# Sequence changes in an antibody Fv against a bacterial oxidoreductase subunit

The target was a bacterial 2-oxoacid:acceptor oxidoreductase delta subunit of the pyruvate/2-ketoisovalerate family.

Target sequence: MPRPVFNGEKCKACEMCVQACPKKILELGETFNGKGYNIVRCQDEAACIGCMMCAKMCPDSVIEIHK

Starting Fv, numbered sequentially along each chain: VH: EVQLVESGGGLVQPGGSLRLSCAASGFTFRDYWMNWVRQAPGKGLEWVGEISRGTSPMTTHYAESVKGRFTISRDDSKNSLYLQMNSLKTEDTAVYYCARLITGRGGDGGFFMYFDPWGQGTTVTVSS VL: DIVMTQTPLSLSVTPGQPASISCKSSQSLLHSNGNTFFNWVLQKPGQSPQRLIYEVSNRASGVPDRFSGSGSGTDFTLKISRVEAEDVGVYYCMQLLGPTTFGQGTKLEIK

In silico complex, binder last:
């Protein structure tokens, strides 16, 4: 099953991926990285369809889709 | 000048293998998702597959027609994209293009995606 | 996969006359954020494809304003207000919402 995997230390909390997900399963989490940004998380991995939109839209290369 | 140049095409028998290359110049290659698209003689465009940018573990996706037979890879130190084609069939006969995925954010906060540039293509002929 | 269906597949136009190409997708290309990941691509004779229109209606750099794109959801149209000889080639619609797919292409010729 496809699922998003995050390199949280690269995240700058821009929310491009949140807006790009057609299943609306991404959100800014409560965990902060070393630079003080909230790290994006997935709230429902089972709903991921593997479309890659979040990974393609992230300007900081935070997101990969693992199958 | 931003440029993509494919090479490695040729004549091969069914069941054979061939490796295509796509040389990139004029941009920071590792920052971009890359695609292969093919065009059979006299036919339309068919997406073959994609590979993620080189700053993370590489992820690939393939059209159903080539899964298990084709492998996309990249070497960011050489600014090069590759397509390894195995178990070739006559229906794989085509011109093969590489293309860079551009993504961006529009003025209203929306997103866009397109391929730019496309390479000139390299011809693969699979025939007995 | 999302199927893209173009009509007509071939078009012969007198110079100076308008042309219209339709593309229909098997499912809506509208993303929940309001974006539509739909493009037009042109392949001129003997050349590789090049971008023409992105996100339904935005002309790529260098594309004359006689080209316009419109549509939403599943129904999209490319119009050329006055066809010129340089416009000959094959026009493809393309979606990027799912794994990339193209329409069959519409060959535009001058008669």
């Amino acid at each position: 099953m496809p699922r998003p995997v995050f390199n949280g230390e690269k995240c700058k909390a821009c929310e491009m991926c949140v807006q790009a997900c057609p299943k609306k399963i991404l959100e800014l989490g409560e965990t902060f990285n070393g630079k003080g940004y909230n790290i994006v998380r997935c709230q429902d991995e089972a709903a991921c369809i593997g479309c890659m939109m979040c990974a393609k839209m992230c300007p900081d290369s935070v997101i990969e889709i693992h199958k | 000048e931003v440029q993509l140049v494919e090479s490695g095409g040729g004549l091969v028998q069914p069941g054979g293998s061939l490796r295509l290359s796509c040389a990139a110049s004029g941009f920071t290659f590792r920052d971009y998702w890359m695609n292969w698209v093919r065009q059979a003689p006299g036919k339309g465009l068919e997406w073959v597959g994609e590979i993620s940018r080189g700053t993370s573990p590489m992820t690939t996706h393939y059209a159903e027609s080539v899964k298990g037979r084709f492998t996309i890879s990249r070497d960011d130190s050489k600014n090069s994209l590759y397509l390894q084609m195995n178990s070739l069939k006559t229906e794989d006969t085509a011109v093969y293009y590489c293309a860079r995925l551009i993504t961006g954010r529009g003025g209203d906060g929306g997103f866009f995606m397109y391929f730019d540039p496309w390479g000139q293509g390299t011809t693969v002929t699979v025939s007995s | 996969d999302i199927v893209m269906t173009q009509t007509p597949l071939s078009l012969s136009v007198t110079p100076g006359q308008p042309a219209s190409i339709s593309c229909k997708s098997s499912q809506s290309l509208l993303h929940s954020n309001g974006n539509t990941f739909f493009n037009w691509v042109l392949q001129k004779p003997g050349q590789s494809p090049q971008r023409l229109i992105y996100e339904v209606s935005n002309r790529a750099s260098g594309v004359p304003d006689r080209f316009s794109g419109s549509g939403s959801g599943t129904d999209f149209t490319l119009k050329i207000s006055r066809v010129e000889a340089e416009d000959v080639g094959v026009y493809y619609c393309m979606q990027l919402l799912g794994p990339t797919t193209f329409g069959q292409g519409t060959k535009l010729e001058i008669k």

All structures, and the effect of every change, were inferred from computational predictions rather than measured.

## Heavy-chain Thr103→Tyr

The Thr103→Tyr design was built from the starting Fv, the initial template, and was predicted to be a far weaker binder. In CDR-H3, threonine had hydrogen-bonded to the backbone of target Lys56 and rested against Lys56 and Met57. Tyrosine may have been too bulky here, but the complex could not be modeled reliably.

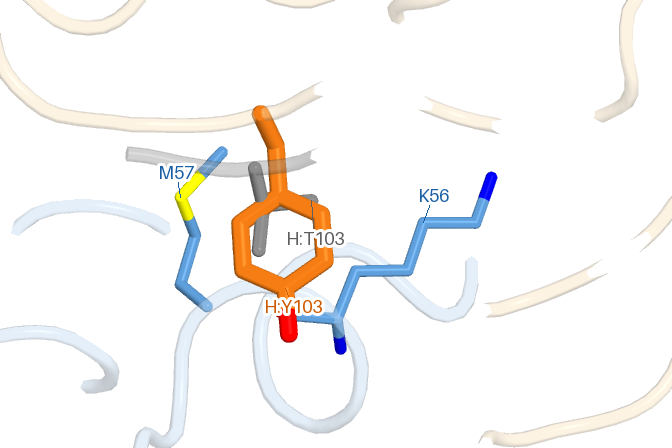
Heavy-chain Thr103→Tyr, with the old side chain in gray, the new one in orange, and target Lys56 and Met57 in blue. In every panel, a dashed line is a polar contact in that particular model; the text counts only contacts that most of the models share.

## Heavy-chain Phe111→Ile

When modeled, Phe111→Ile appeared to enhance binding greatly. This CDR-H3 phenylalanine had lain against target Met16, Gln19 and Met57, whereas isoleucine met Gln19, Ala20 and Met57. New hydrogen bonds joined heavy-chain Arg105 to the target's Cys14 backbone and the heavy-chain Gly109 backbone to target Gln19, suggesting that a smaller side chain let the loop settle. This design became the template.

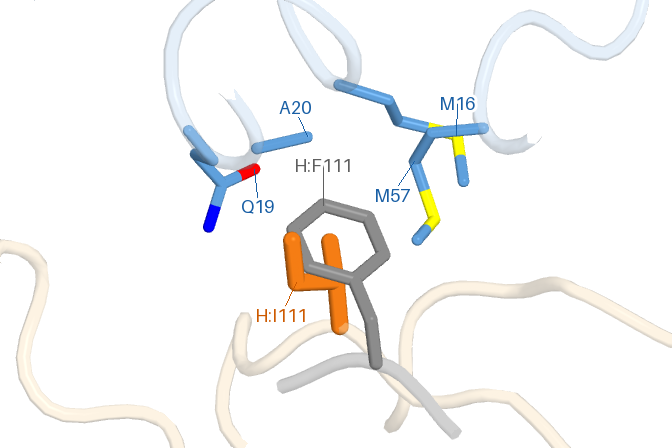
Heavy-chain Phe111→Ile beside target Met16, Gln19, Ala20 and Met57.

## Light-chain Ser32→Gly

With Ser32→Gly, the predicted hold on the target was neither tighter nor looser. The CDR-L1 serine had hydrogen-bonded to the backbone of target Pro22, while glycine's backbone bonded to target Lys24, perhaps an even trade. The template was kept.

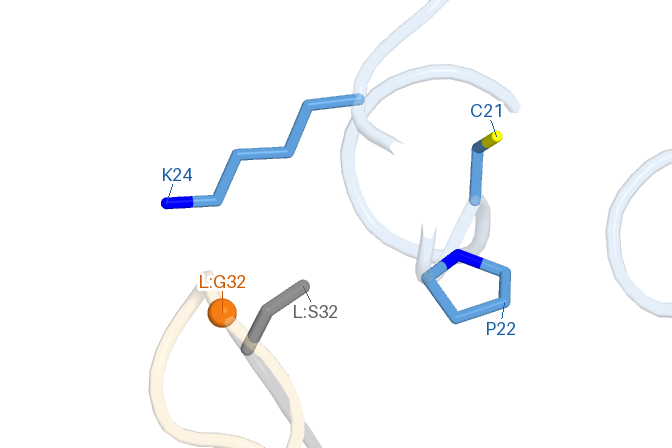
Light-chain Ser32→Gly near target Cys21, Pro22 and Lys24.

## Heavy-chain Arg53→Pro/Ile111→Tyr

There was reason to expect much weaker binding from Arg53→Pro/Ile111→Tyr. In CDR-H2, Arg53 had donated hydrogen bonds to target Ser61 and the target backbone at Ala55 and Cys58, which proline cannot do. Tyrosine put a large ring back at heavy-chain position 111. No dependable binding arrangement emerged, and the two effects could not be separated.

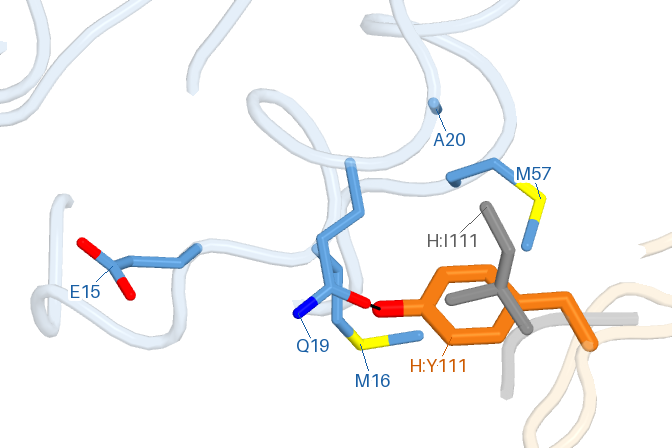
Heavy-chain Ile111→Tyr with target Glu15, Met16, Gln19, Ala20 and Met57.

## Light-chain Thr36→Asn/Leu96→Met

Modeling suggested that, upon Thr36→Asn/Leu96→Met, the binder gained affinity. Position 36 in CDR-L1 made no consistent target contact with either side chain, and position 96 in CDR-L3 only grazed target Met53 before and after. Light-chain Ser32 lost its bond to target Pro22, so the contacts did not explain the gain. Both changes entered the template.

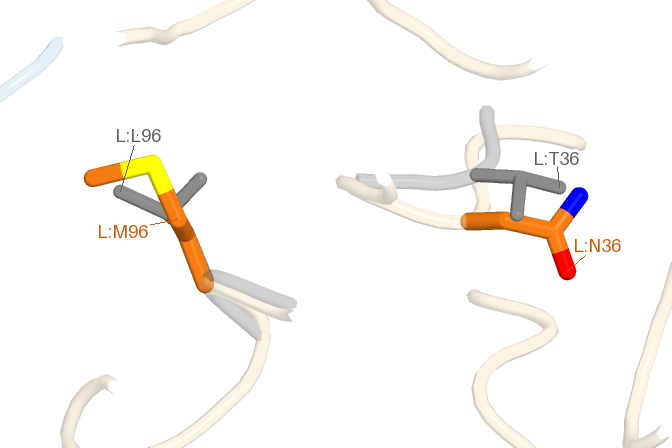
Light-chain Thr36→Asn/Leu96→Met, with no target residue near enough to draw.

## Heavy-chain Gly109→His

Built from this template, the Gly109→His design was the weaker binder in the prediction. The CDR-H3 glycine had made a backbone hydrogen bond to target Gln19, which histidine merely brushed. Glycine's flexibility may have been needed to position that bond.

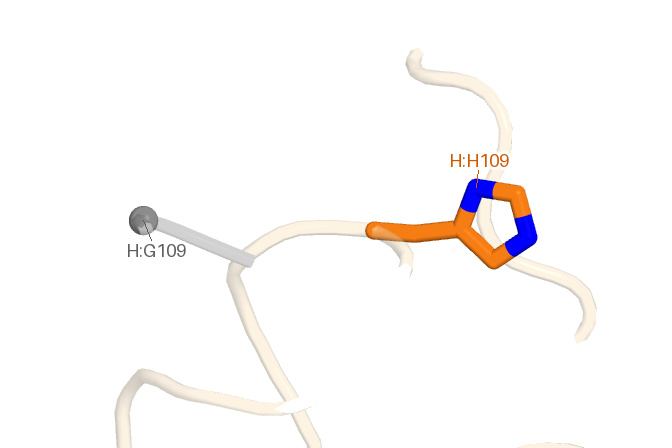
Heavy-chain Gly109→His, with the old binder overlaid on the new pose and no target residue near enough to draw.

## Heavy-chain Pro57→Tyr

The change modeled here was Pro57→Tyr, and it appeared to strengthen binding. The CDR-H2 proline had contacted only target Glu64. Tyrosine lay along the target strand of Glu64, Ile65 and His66 and hydrogen-bonded to the target's Lys67 backbone. Its own backbone, which unlike proline's carries an NH, bonded to target Glu64, as did heavy-chain Thr55. This broader coverage probably accounted for the gain, and the change was carried forward.

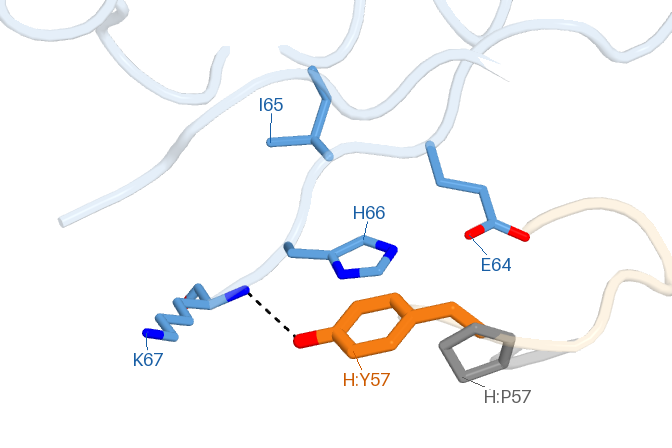
Heavy-chain Pro57→Tyr alongside target Glu64, Ile65, His66 and Lys67.

## Light-chain Ser32→Ala

Ser32→Ala left the computed hold on the target about the same. Serine had by now only skimmed target Cys21, Pro22 and Lys24, and alanine leaned on Lys24. As with glycine, the hydroxyl seemed dispensable. The template retained serine.

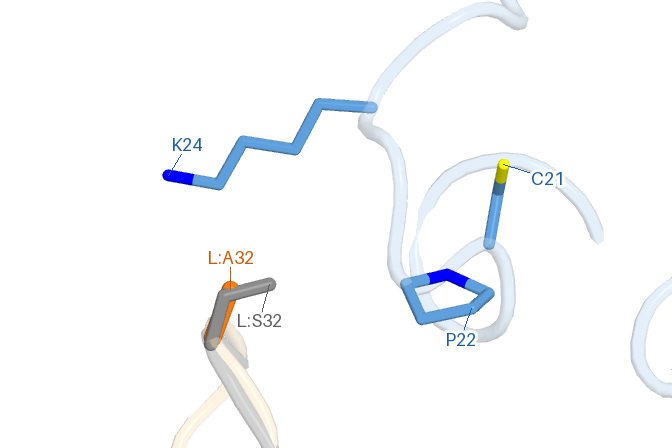
Light-chain Ser32→Ala near target Cys21, Pro22 and Lys24.

## Heavy-chain Arg53→Thr

Arg53→Thr was expected to make binding weaker. Arginine had hydrogen-bonded to target Ser61 and the target backbone at Ala55, Lys56 and Cys58, while threonine scarcely reached Ser61. The carbonyls exposed at the end of this target helix probably suited a long, positively charged donor.

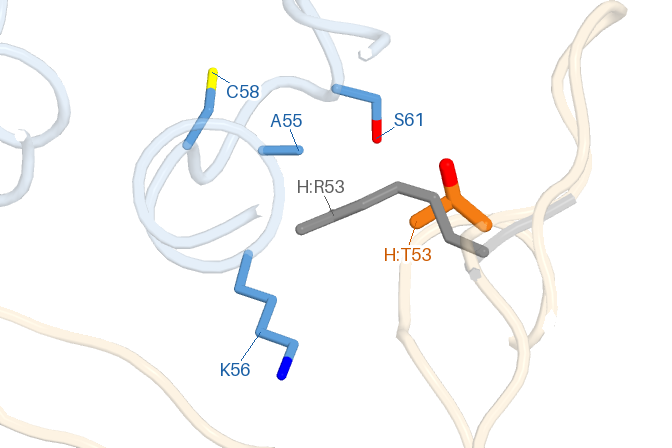
Heavy-chain Arg53→Thr with target Ala55, Lys56, Cys58 and Ser61.

## Heavy-chain Ser56→Ala/Thr103→Ile

Modeling indicated a large loss of affinity upon Ser56→Ala/Thr103→Ile. Each change removed a hydroxyl and a hydrogen bond, to target Glu64 from CDR-H2 and to the target's Lys56 backbone from CDR-H3. The binder shifted, isoleucine sat against target Met57 and Pro59, and heavy-chain Arg53 lost its bonds to target Ala55 and Ser61. The earlier tyrosine design made position 103 a suspect, but neither change was tested alone.

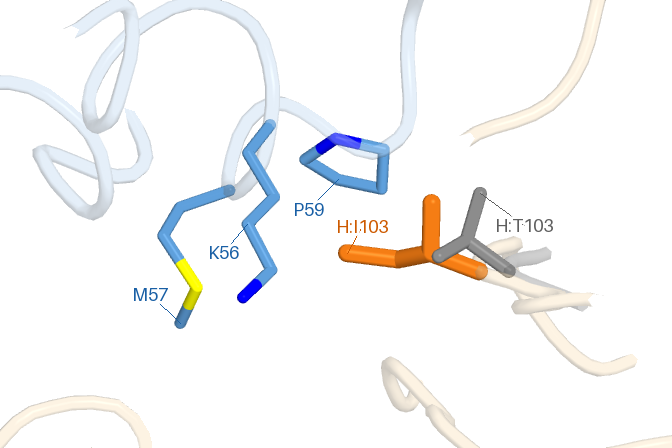
Heavy-chain Thr103→Ile near target Lys56, Met57 and Pro59, with the old binder overlaid on the new pose.

## Heavy-chain Glu50→Asp/Ile111→Tyr

The Glu50→Asp/Ile111→Tyr design was predicted to bind far more weakly than the template. Aspartate, although shorter, preserved the CDR-H2 salt bridge to target Lys56. Tyrosine kept contact with target Met16, Gln19 and Met57 but not Ala20. Heavy-chain Arg105 and Gly109 lost their bonds to target Gln19, and heavy-chain Arg53 its bond to target Ser61. A ring at position 111 may have unsettled the loop, as phenylalanine seemed to, though aspartate could also have contributed.

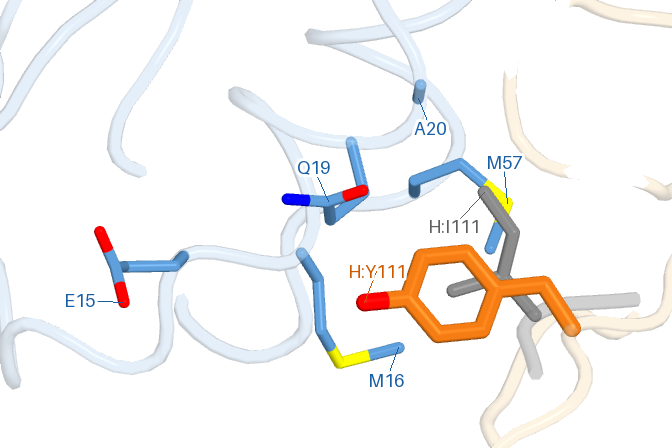
Heavy-chain Ile111→Tyr among target Glu15, Met16, Gln19, Ala20 and Met57.

## Heavy-chain Tyr57→Asn

In the model, Tyr57→Asn appeared to impair binding. Asparagine hydrogen-bonded to target Glu64 and His66, but gave up tyrosine's packing along the strand and its bond to target Lys67. Polar contacts alone apparently could not replace the ring's surface and reach.

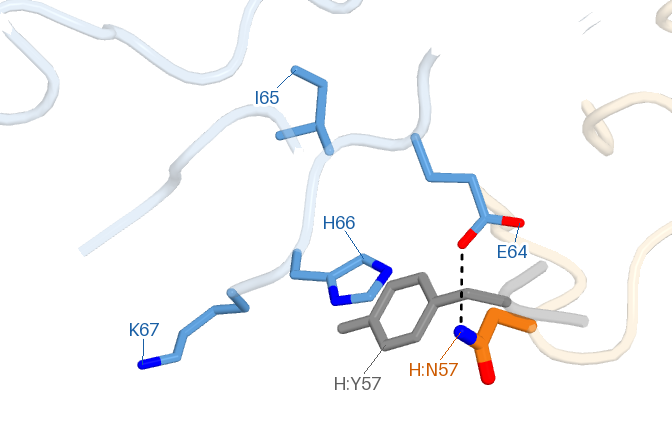
Heavy-chain Tyr57→Asn alongside target Glu64, Ile65, His66 and Lys67.

## Heavy-chain Arg105→Pro

With Arg105→Pro, the predicted hold was far looser. Proline maintained this CDR-H3 position's contact with target Met16, but arginine's hydrogen bonds to target Gln19 and the Cys14 backbone disappeared. Their loss was a likely cause, possibly compounded by proline's rigidity.

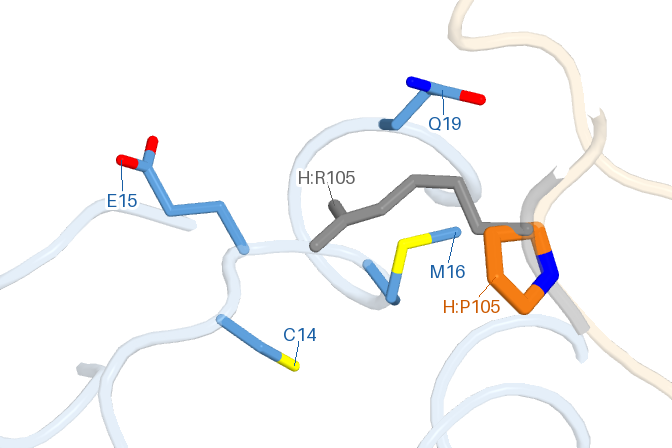
Heavy-chain Arg105→Pro beside target Cys14, Glu15, Met16 and Gln19.

## Heavy-chain Gly104→Leu

There were grounds to expect much weaker binding after Gly104→Leu. The CDR-H3 glycine had lightly touched target Met16 and Met57, and leucine grazed only Met16. Neighboring heavy-chain Arg105 lost its bond to target Gln19, suggesting that glycine mattered through the loop's shape.

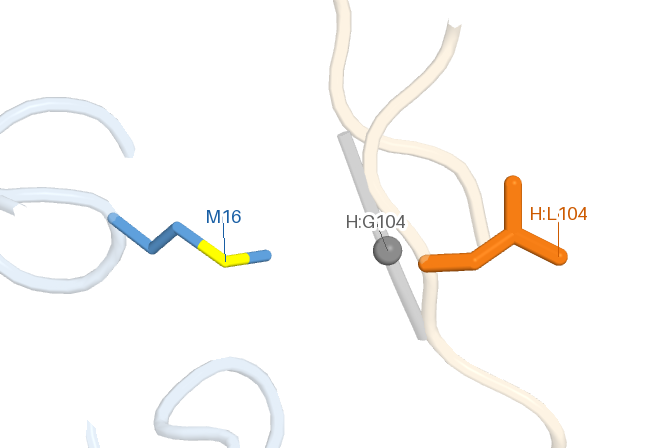
Heavy-chain Gly104→Leu near target Met16.

## Heavy-chain Arg105→Val

Modeling suggested that affinity fell sharply upon Arg105→Val. Like proline, valine stayed against target Met16 without bonding to Cys14 or Gln19. Because valine lacks proline's ring, the missing polar contacts were a better shared explanation than rigidity.

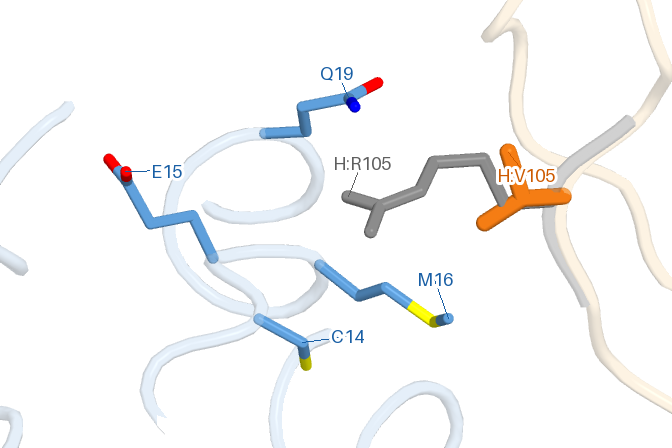
Heavy-chain Arg105→Val beside target Cys14, Glu15, Met16 and Gln19.

## Heavy-chain Arg105→Ile/Phe112→Thr

Built from the same template, Arg105→Ile/Phe112→Thr was computed to be a far weaker binder. Isoleucine contacted target Met16 and Met57 but lacked arginine's hydrogen bonds, and threonine lost phenylalanine's faint touch on target Met57. Heavy-chain Gly109 lost its bond to target Gln19, although heavy-chain Thr59 gained one to the target's Ile65 backbone. The result matched the other Arg105 replacements, leaving the role of position 112 unresolved.

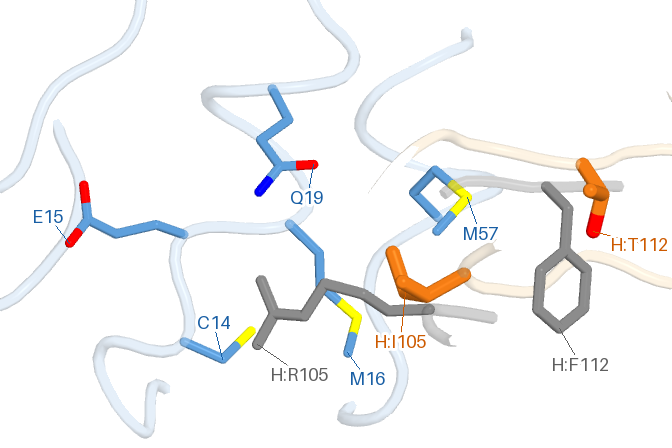
Heavy-chain Arg105→Ile/Phe112→Thr with target Cys14, Glu15, Met16, Gln19 and Met57.

## What the predictions favored

The best design combined heavy-chain Pro57→Tyr/Phe111→Ile with light-chain Thr36→Asn/Leu96→Met and was predicted to bind far more strongly than the starting Fv.

Final sequence: VH: EVQLVESGGGLVQPGGSLRLSCAASGFTFRDYWMNWVRQAPGKGLEWVGEISRGTSYMTTHYAESVKGRFTISRDDSKNSLYLQMNSLKTEDTAVYYCARLITGRGGDGGIFMYFDPWGQGTTVTVSS VL: DIVMTQTPLSLSVTPGQPASISCKSSQSLLHSNGNNFFNWVLQKPGQSPQRLIYEVSNRASGVPDRFSGSGSGTDFTLKISRVEAEDVGVYYCMQMLGPTTFGQGTKLEIK

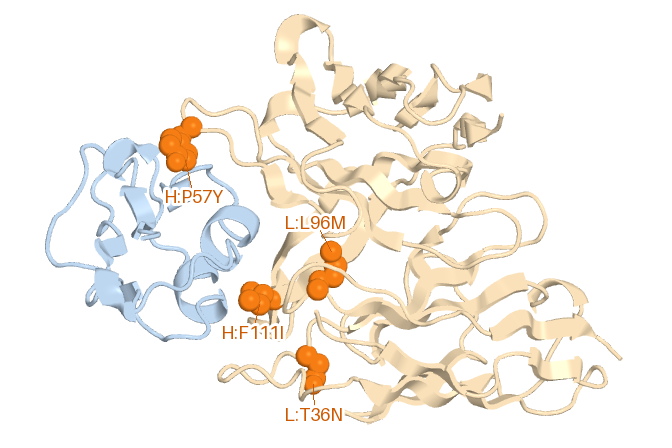
The final complex, with the target in pale blue, the binder in pale orange and the changed side chains as orange spheres.

The heavy chain carried most of the modeled interface. Around target Cys14 to Ala20, the predictions favored a compact aliphatic isoleucine at heavy-chain position 111, a hydrogen-bonding arginine at 105, and glycines at 104 and 109. Around target Lys56, they favored heavy-chain Arg53 and the small, polar Thr103, both bonding to the target backbone, with heavy-chain Glu50 supplying a salt bridge. Along target Glu64 to Lys67, they preferred the broad ring of heavy-chain Tyr57.

Light-chain position 32 tolerated the small residues tried, and the Asn36/Met96 pair helped for unclear reasons. In the heavy chain, the predictions argued against aromatic rings at 103 or 111, bulky replacements for the two glycines, and trading either arginine for a shorter side chain.